Side-chain replacements in a minibinder against a CheX-like domain

The target is a chemotaxis phosphatase CheX-like domain-containing protein from a Phycisphaerales bacterium, with the sequence: MKPIDADTLSQMTISMLERTAMVLAEPAPPDATLPSPSHFARIVYSGPSSGSITLAASEGFLRELASSLLGVEPTEVTIESHGHDALREMANIVGGSVLLALAGDQCEYSLGLPALIPAADATSNPTSAHAECAVSTESGLLRVQWKDTPKAKAA

The starting binder is a 94-residue miniprotein: QIEEEMELLDELLNQLVEKQQGRLDSAGISDDEIDDAKENASANFLRILLAQERSKEDGEEGSLLRALRRFIKRVKKFFGRKIRRRNRRLERRQ

Predicted starting complex, target first:
């Protein structure tokens, strides 16, 4: 039950990008901002606690990611199809890595399906345990936010 | 057909590493790190090939060779970036 801090989330994200997609990322500067337009995906989990992982990516990052994960030429990448598919897949990968860190071998968590979300939903303020990181490549930027939401008490 | 493409990938990965060996050595990248990178690359390519087979739209013989050629370019770029990242780390320690 170790907490996931920003450095841990960053290292998990960098490791998954390298291992699953051959994308070499580094921690981004603390004040890095996503260029517009950017795209968002979220995956939720439930179990002993509930929470979510939200990914936010620049279009340059998505072209690199989609090319690597799906085998599509960067010039043939369409953001609304290949980019969104790749972002959802990366949300699933990072979400699984987070659950493994939370539960280890005794995973009582259930991971939902990743979904694209509007930017407005992605920028809501946290009210519980959180971590956030940014990572960059030569092609763009990815931000990752983890939130753990306390369970509501039954009435 | 997938087995033939994976065998060709293995040959091309070995050739790529051979050509880059001096740069890899100078950057301090170990043989274990190189072997891990080759293994990860093979797993990634296999995933791409299996996804293409499931689509039922992979009916052209040349499409697998095009996929292999594109993938080798990405592996070459990956090694180049790995070398540059290690060299930047060495410079920071001085």

The site on the target includes two neighboring stretches, Glu18 to Glu26 and Ser67 to Glu73, each running from a helix into a loop. They offer nonpolar side chains (Met22, Leu24, Leu69, Leu70) among acidic ones (Glu18, Glu26, Glu73), and the binder meets them with its second and third helices. All structures and outcomes here are computed, and none has been measured in the laboratory. Each mutant is made from and compared with the template, meaning the best design so far.

Mutant 1. The replacement is Phe78 to Leu, in the binder's third helix, where the ring lies against the target's Glu18, Met22 and Leu24. If the binder takes on this change, its engagement with the target will likely be impaired. Leucine keeps only the Leu24 contact, and binder Arg70 loses a hydrogen bond to the backbone of target Gly71. The smaller side chain seems unable to span the surface that the ring covers. The template stays.

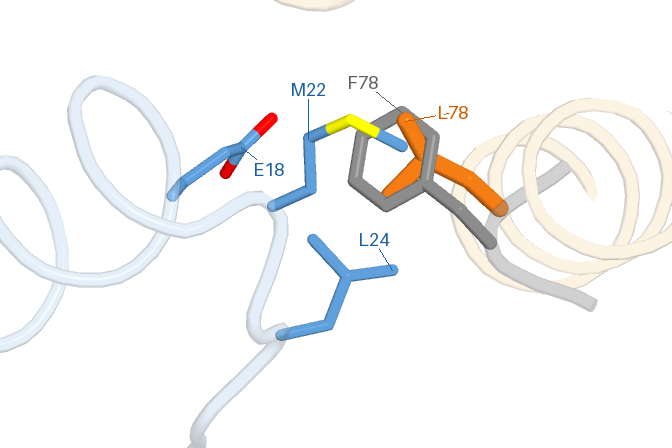
Binder Phe78 to Leu beside target Glu18, Met22 and Leu24, with the old side chain in gray, the new one in orange and target residues in blue. In every panel, a dashed line is a polar contact in that particular model; some don't hold up in repeat predictions, and the text doesn't count them.

Mutant 2. Binder Ile48, which rests on target Gly71 from the second helix, becomes Glu, and Lys82, which forms a salt bridge with target Glu18, becomes Arg. For binding, the pair is predicted to be very harmful. The model finds no reliable placement for the binder, so new contacts cannot be read. A carboxylate may be costly where a nonpolar group lay against the target, but this mutant cannot separate the two replacements. Both are dropped.

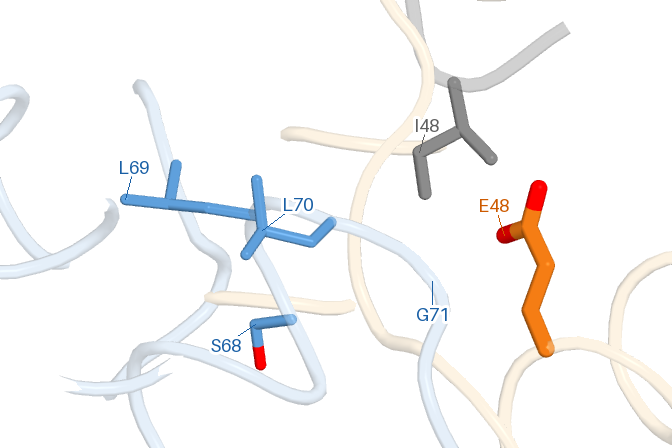
Ile48 to Glu, laid onto the template's pose, near target Ser68, Leu69, Leu70 and Gly71.

Mutant 3. Binder Arg47, which hydrogen-bonds to the backbone of target Thr20, becomes Ile, and Arg88, which has no consistent contact, becomes Tyr. With these replacements, the predicted affinity falls. Ile47 only grazes target Thr20 and Leu69, and Tyr88 finds no lasting partner. Isoleucine has no side-chain donor, so the lost hydrogen bond is a plausible cause, although an effect of Tyr88 cannot be excluded. Neither is kept.

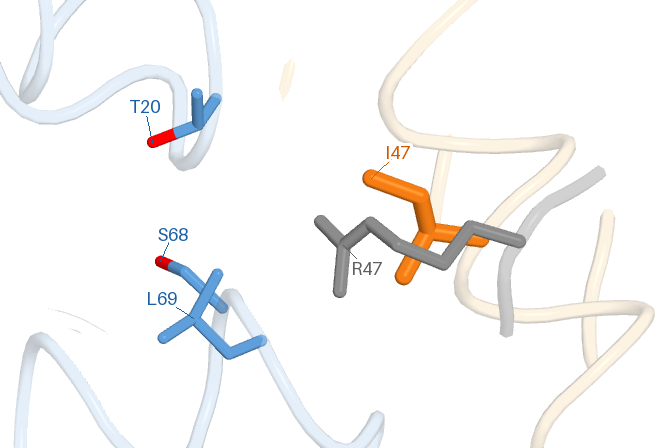
Arg47 to Ile near target Thr20, Ser68 and Leu69.

Mutant 4. Binder Lys82, the partner of target Glu18, is replaced by Arg on its own. The modelled binder grips the target less well. Arginine preserves the salt bridge and adds contact with target Leu24, while binder Arg70 again loses its bond to Gly71. The local contacts do not explain the decline, and lysine stays. The loss is milder than in mutant 2, suggesting that Glu48 added to the damage there.

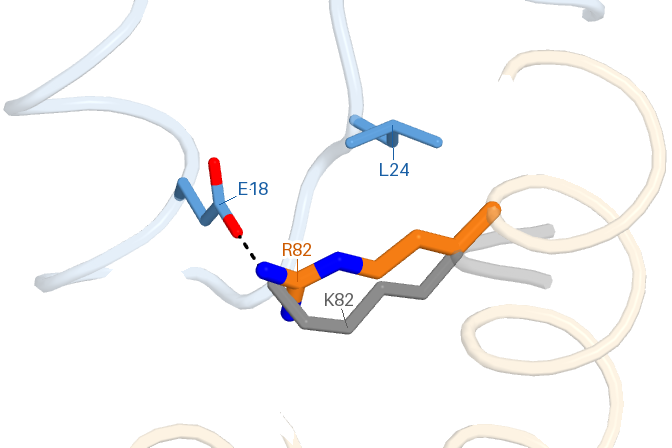
Lys82 to Arg with target Glu18 and Leu24.

Mutant 5. Asn44, in the binder's second helix, lies against target Thr20 and is replaced by Leu. Against the target, the Leu44 form is predicted to perform far better than the template. Leucine settles among target Ala21, Met22 and Leu69, joining the two stretches of the site. Burying a hydrocarbon side chain in this nonpolar patch probably accounts for the gain. The Arg70 bond to Gly71 disappears here too, so its loss alone is a poor explanation for mutants 1 and 4. This mutant becomes the template.

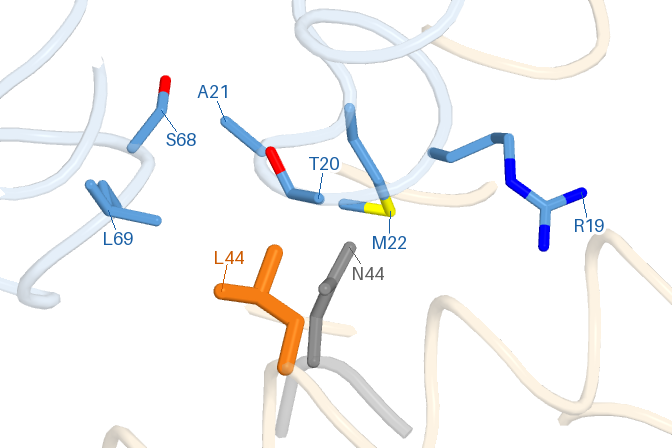
Asn44 to Leu among target Thr20, Ala21, Met22 and Leu69.

Mutant 6. Binder Leu44, seated on target Ala21, Met22 and Leu69, becomes Gln, and Phe78, on Glu18, Met22 and Leu24, becomes Val. Binding is predicted to be greatly weakened relative to the template. No trustworthy complex emerges. One replacement puts a polar amide in a nonpolar patch and the other shrinks a broad side chain, so either could be responsible. The template stands.

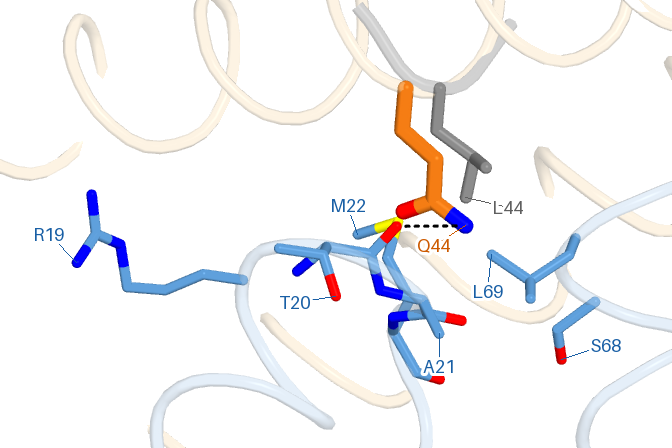
Leu44 to Gln near target Ala21, Met22 and Leu69.

Mutant 7. Binder Arg47, now only brushing target Thr20, Leu69 and Glu89, becomes Pro, while Phe78, still on Glu18, Met22 and Leu24, becomes Asn. If the binder takes on both, its engagement will likely be severely impaired. The model cannot dock it with confidence. Proline lacks the backbone NH that a helix needs, and asparagine offers little nonpolar surface, but their shares of the loss are unknown. Both are discarded.

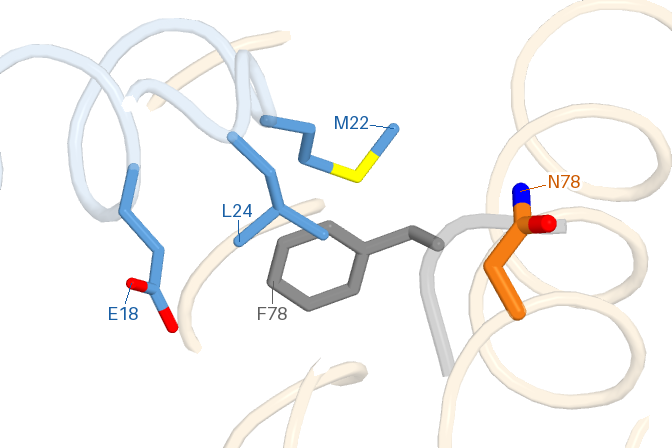
Phe78 to Asn, laid onto the template's pose, with target Glu18, Met22 and Leu24.

Mutant 8. The sole replacement is binder Leu44 to Lys, at the contact with target Ala21, Met22 and Leu69. For binding, it is predicted to be highly damaging. The binder again has no dependable position on the target. This time the effect belongs to position 44 alone, and the likely reason is the cost of taking a charged amine out of water into nonpolar surroundings. Leucine remains.

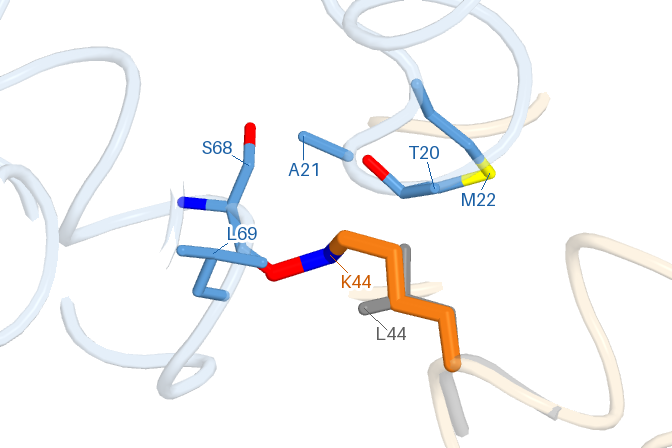
Leu44 to Lys near target Ala21, Met22 and Leu69.

Mutant 9. Ala41, in the binder's second helix, makes marginal contact with target Met22 and is replaced by Trp. The predicted affinity stays about where it was. The indole packs against Met22, but binder Arg74 loses its own contact with that residue, and Arg70 loses a salt bridge to target Glu73. There is apparently room for bulk here, with gains and losses perhaps cancelling. Alanine is retained.

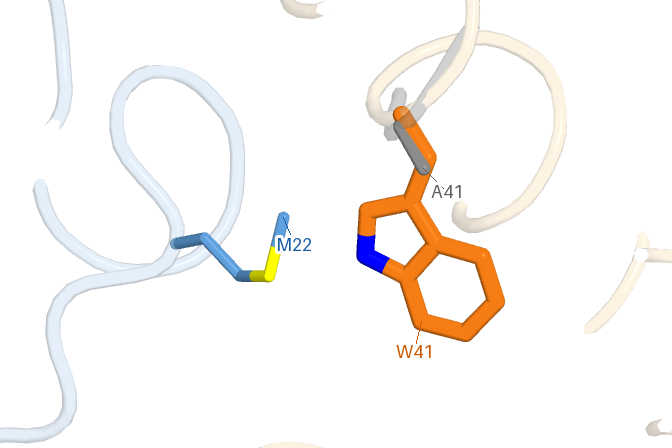
Ala41 to Trp beside target Met22.

Mutant 10. Binder Ala51, which has no regular target contact, becomes His, and Val75, which touches target Met22, becomes Met. With this pair, the binder is expected to grip the target better. His51 reaches target Leu70, and Met75 maintains the contact with Met22. Binder Arg74 gains a hydrogen bond to the backbone of target Ala21, while it and Phe71 cease to pack on Met22. Wider coverage at Leu70 or a better fit of flexible methionine could explain the gain, and neither is tested alone. Both enter the template.

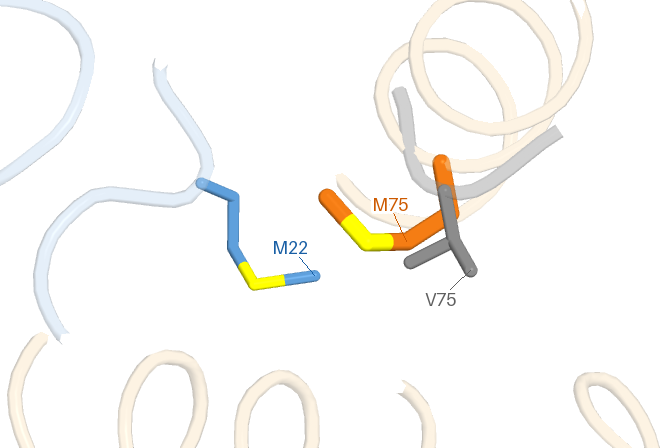
Val75 to Met beside target Met22.

Mutant 11. Binder Ala37, at the fringe of target Met22, becomes Ser, and Arg85 becomes Leu. In the template, this arginine pairs with target Glu18, hydrogen-bonds to the backbone of Ala25 and lies against Glu26. The double mutant is predicted to outperform the template. Ser37 only skims Glu18 and Met22, and Leu85 makes faint contact with Leu24 and Glu26, while binder Arg47 now packs on target Leu69. Since polar bonds are given up for little visible return, the contacts do not readily explain the improvement. Both replacements are carried forward.

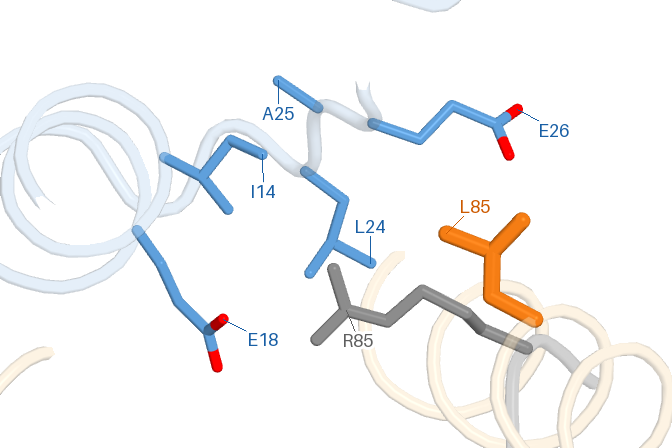
Arg85 to Leu near target Glu18, Leu24, Ala25 and Glu26.

Mutant 12. Binder Leu44, on target Ala21, Met22 and Leu69, becomes Ile, and Phe78, on Glu18, Met22 and Leu24, becomes Ala. Computed binding is much weaker than the template's. Ile44 touches Thr20, Ala21 and Met22 but misses Leu69, and Ala78 retains only Met22. Binder Arg47 also loses Leu69 and its salt bridge with target Glu89. Isoleucine branches closer to the backbone than leucine, so shape may matter at position 44, though removing the ring could account for much of the loss. The template is unchanged.

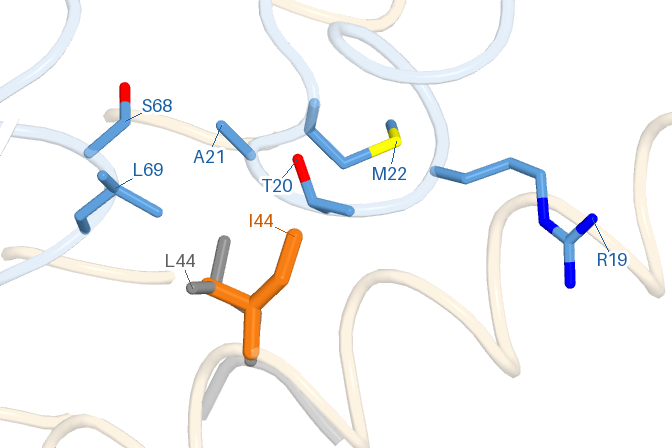
Leu44 to Ile among target Thr20, Ala21, Met22 and Leu69.

Mutant 13. Arg70, in the binder's third helix, is replaced by Leu. In this template it bonds to the backbone of target Gly71 and pairs with Glu73. If the binder takes on leucine, its engagement will likely be preserved. Leu70 of the binder lies against target Val72 and Glu73, and binder Arg66 forms a salt bridge with target Glu76. These contacts may compensate, or the original bonds may be worth little at the edge of the site. The template keeps arginine.

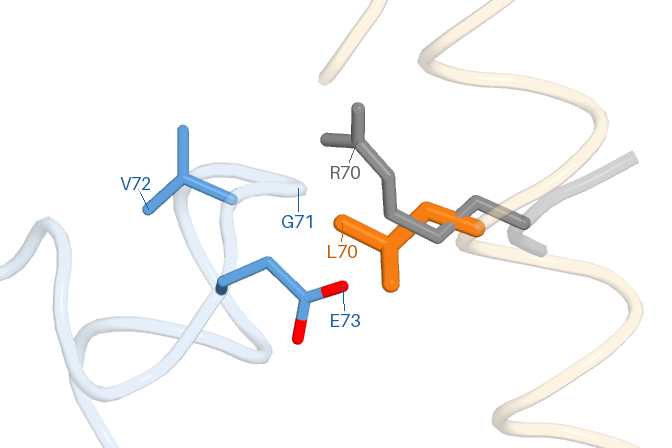
Binder Arg70 to Leu with target Gly71, Val72 and Glu73.

Mutant 14. Binder Leu44, on target Ala21, Met22 and Leu69, becomes Tyr, and Arg81, on target Leu24 and Glu138, becomes Lys. For binding, the combination is predicted to be strongly detrimental. Tyr44 leaves Ala21 and Met22, lying on Ser68 and Leu69 and hydrogen-bonding to the Ser68 backbone. Lys81 bonds to the Leu24 backbone and pairs with target Glu64. Binder Arg47 loses Leu69 and Glu89, and Ile48 loses target Leu70. The ring may be too large for leucine's place, with new polar bonds failing to repay the lost packing, but Lys81 may also contribute. Neither is adopted.

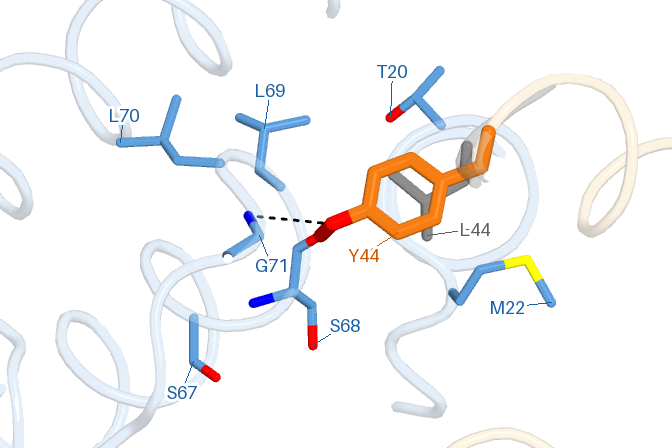
Leu44 to Tyr near target Met22, Ser68 and Leu69.

Mutant 15. Binder Ala41, now resting on target Met22, becomes Leu, and Arg47, which lies on target Leu69 and pairs with Glu89, becomes Phe. With these replacements, the predicted affinity falls sharply. The Met22 and Leu69 contacts persist, but the Glu89 salt bridge is gone, as are hydrogen bonds from binder Arg70 to Gly71 and from Arg74 to Ala21 and Ser68. Because an earlier template tolerated Trp41, suspicion falls on Phe47, without proof. Both are rejected.

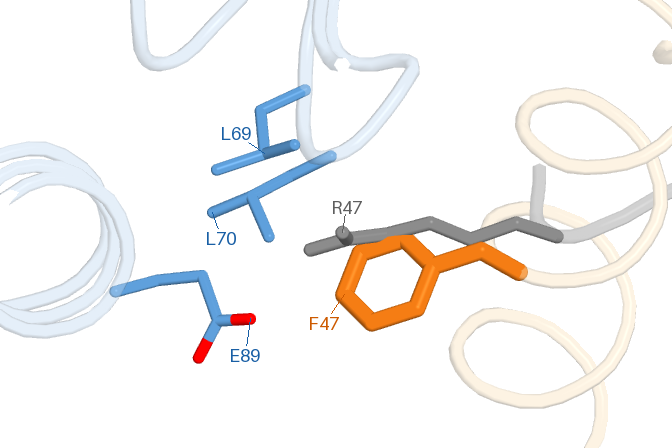
Arg47 to Phe near target Leu69, Leu70 and Glu89.

The best design is mutant 11, which carries Ala37 to Ser, Asn44 to Leu, Ala51 to His, Val75 to Met and Arg85 to Leu. It has a confidently modelled interface and is predicted to bind far better than the starting design. Its sequence is: QIEEEMELLDELLNQLVEKQQGRLDSAGISDDEIDDSKENASALFLRILLHQERSKEDGEEGSLLRALRRFIKRMKKFFGRKIRLRNRRLERRQ

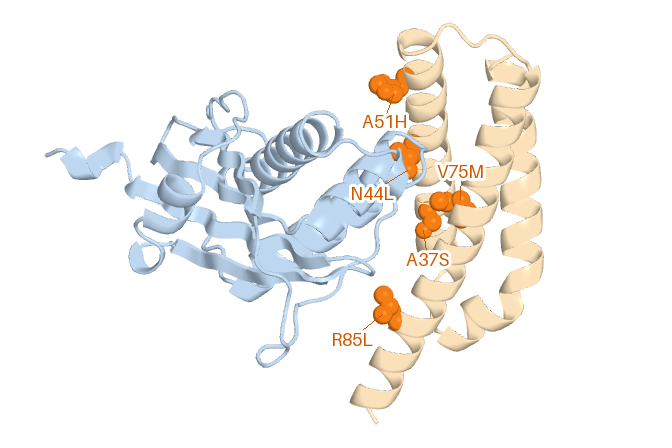
The final complex, with the target in pale blue, the binder in pale orange and side chains that differ from the start as orange spheres.

The predictions favor a binder that covers the target's nonpolar surface with well-fitted side chains. Leucine at binder position 44, spanning target Ala21, Met22 and Leu69, gives the clearest gain, and phenylalanine is preferred at 78, across Glu18, Met22 and Leu24. Ile48 and His51 cover target Leu70 and Met75 adjoins Met22, although His51 and Met75 are supported only as a pair, as are Ser37 and Leu85.

Around this center, the favored design has Arg47 pairing with target Glu89, Arg74 bonding to Ala21 and Ser68, and lysine rather than arginine at 82, facing Glu18. Positions 41 and 70 appear more forgiving, accepting Trp and Leu respectively without predicted benefit. The predictions argue against lysine at 44 and a smaller side chain at 78. On the less direct evidence of double mutants, they also disfavor polar or differently shaped residues at 44, an acid at 48, and proline or a nonpolar residue in place of Arg47.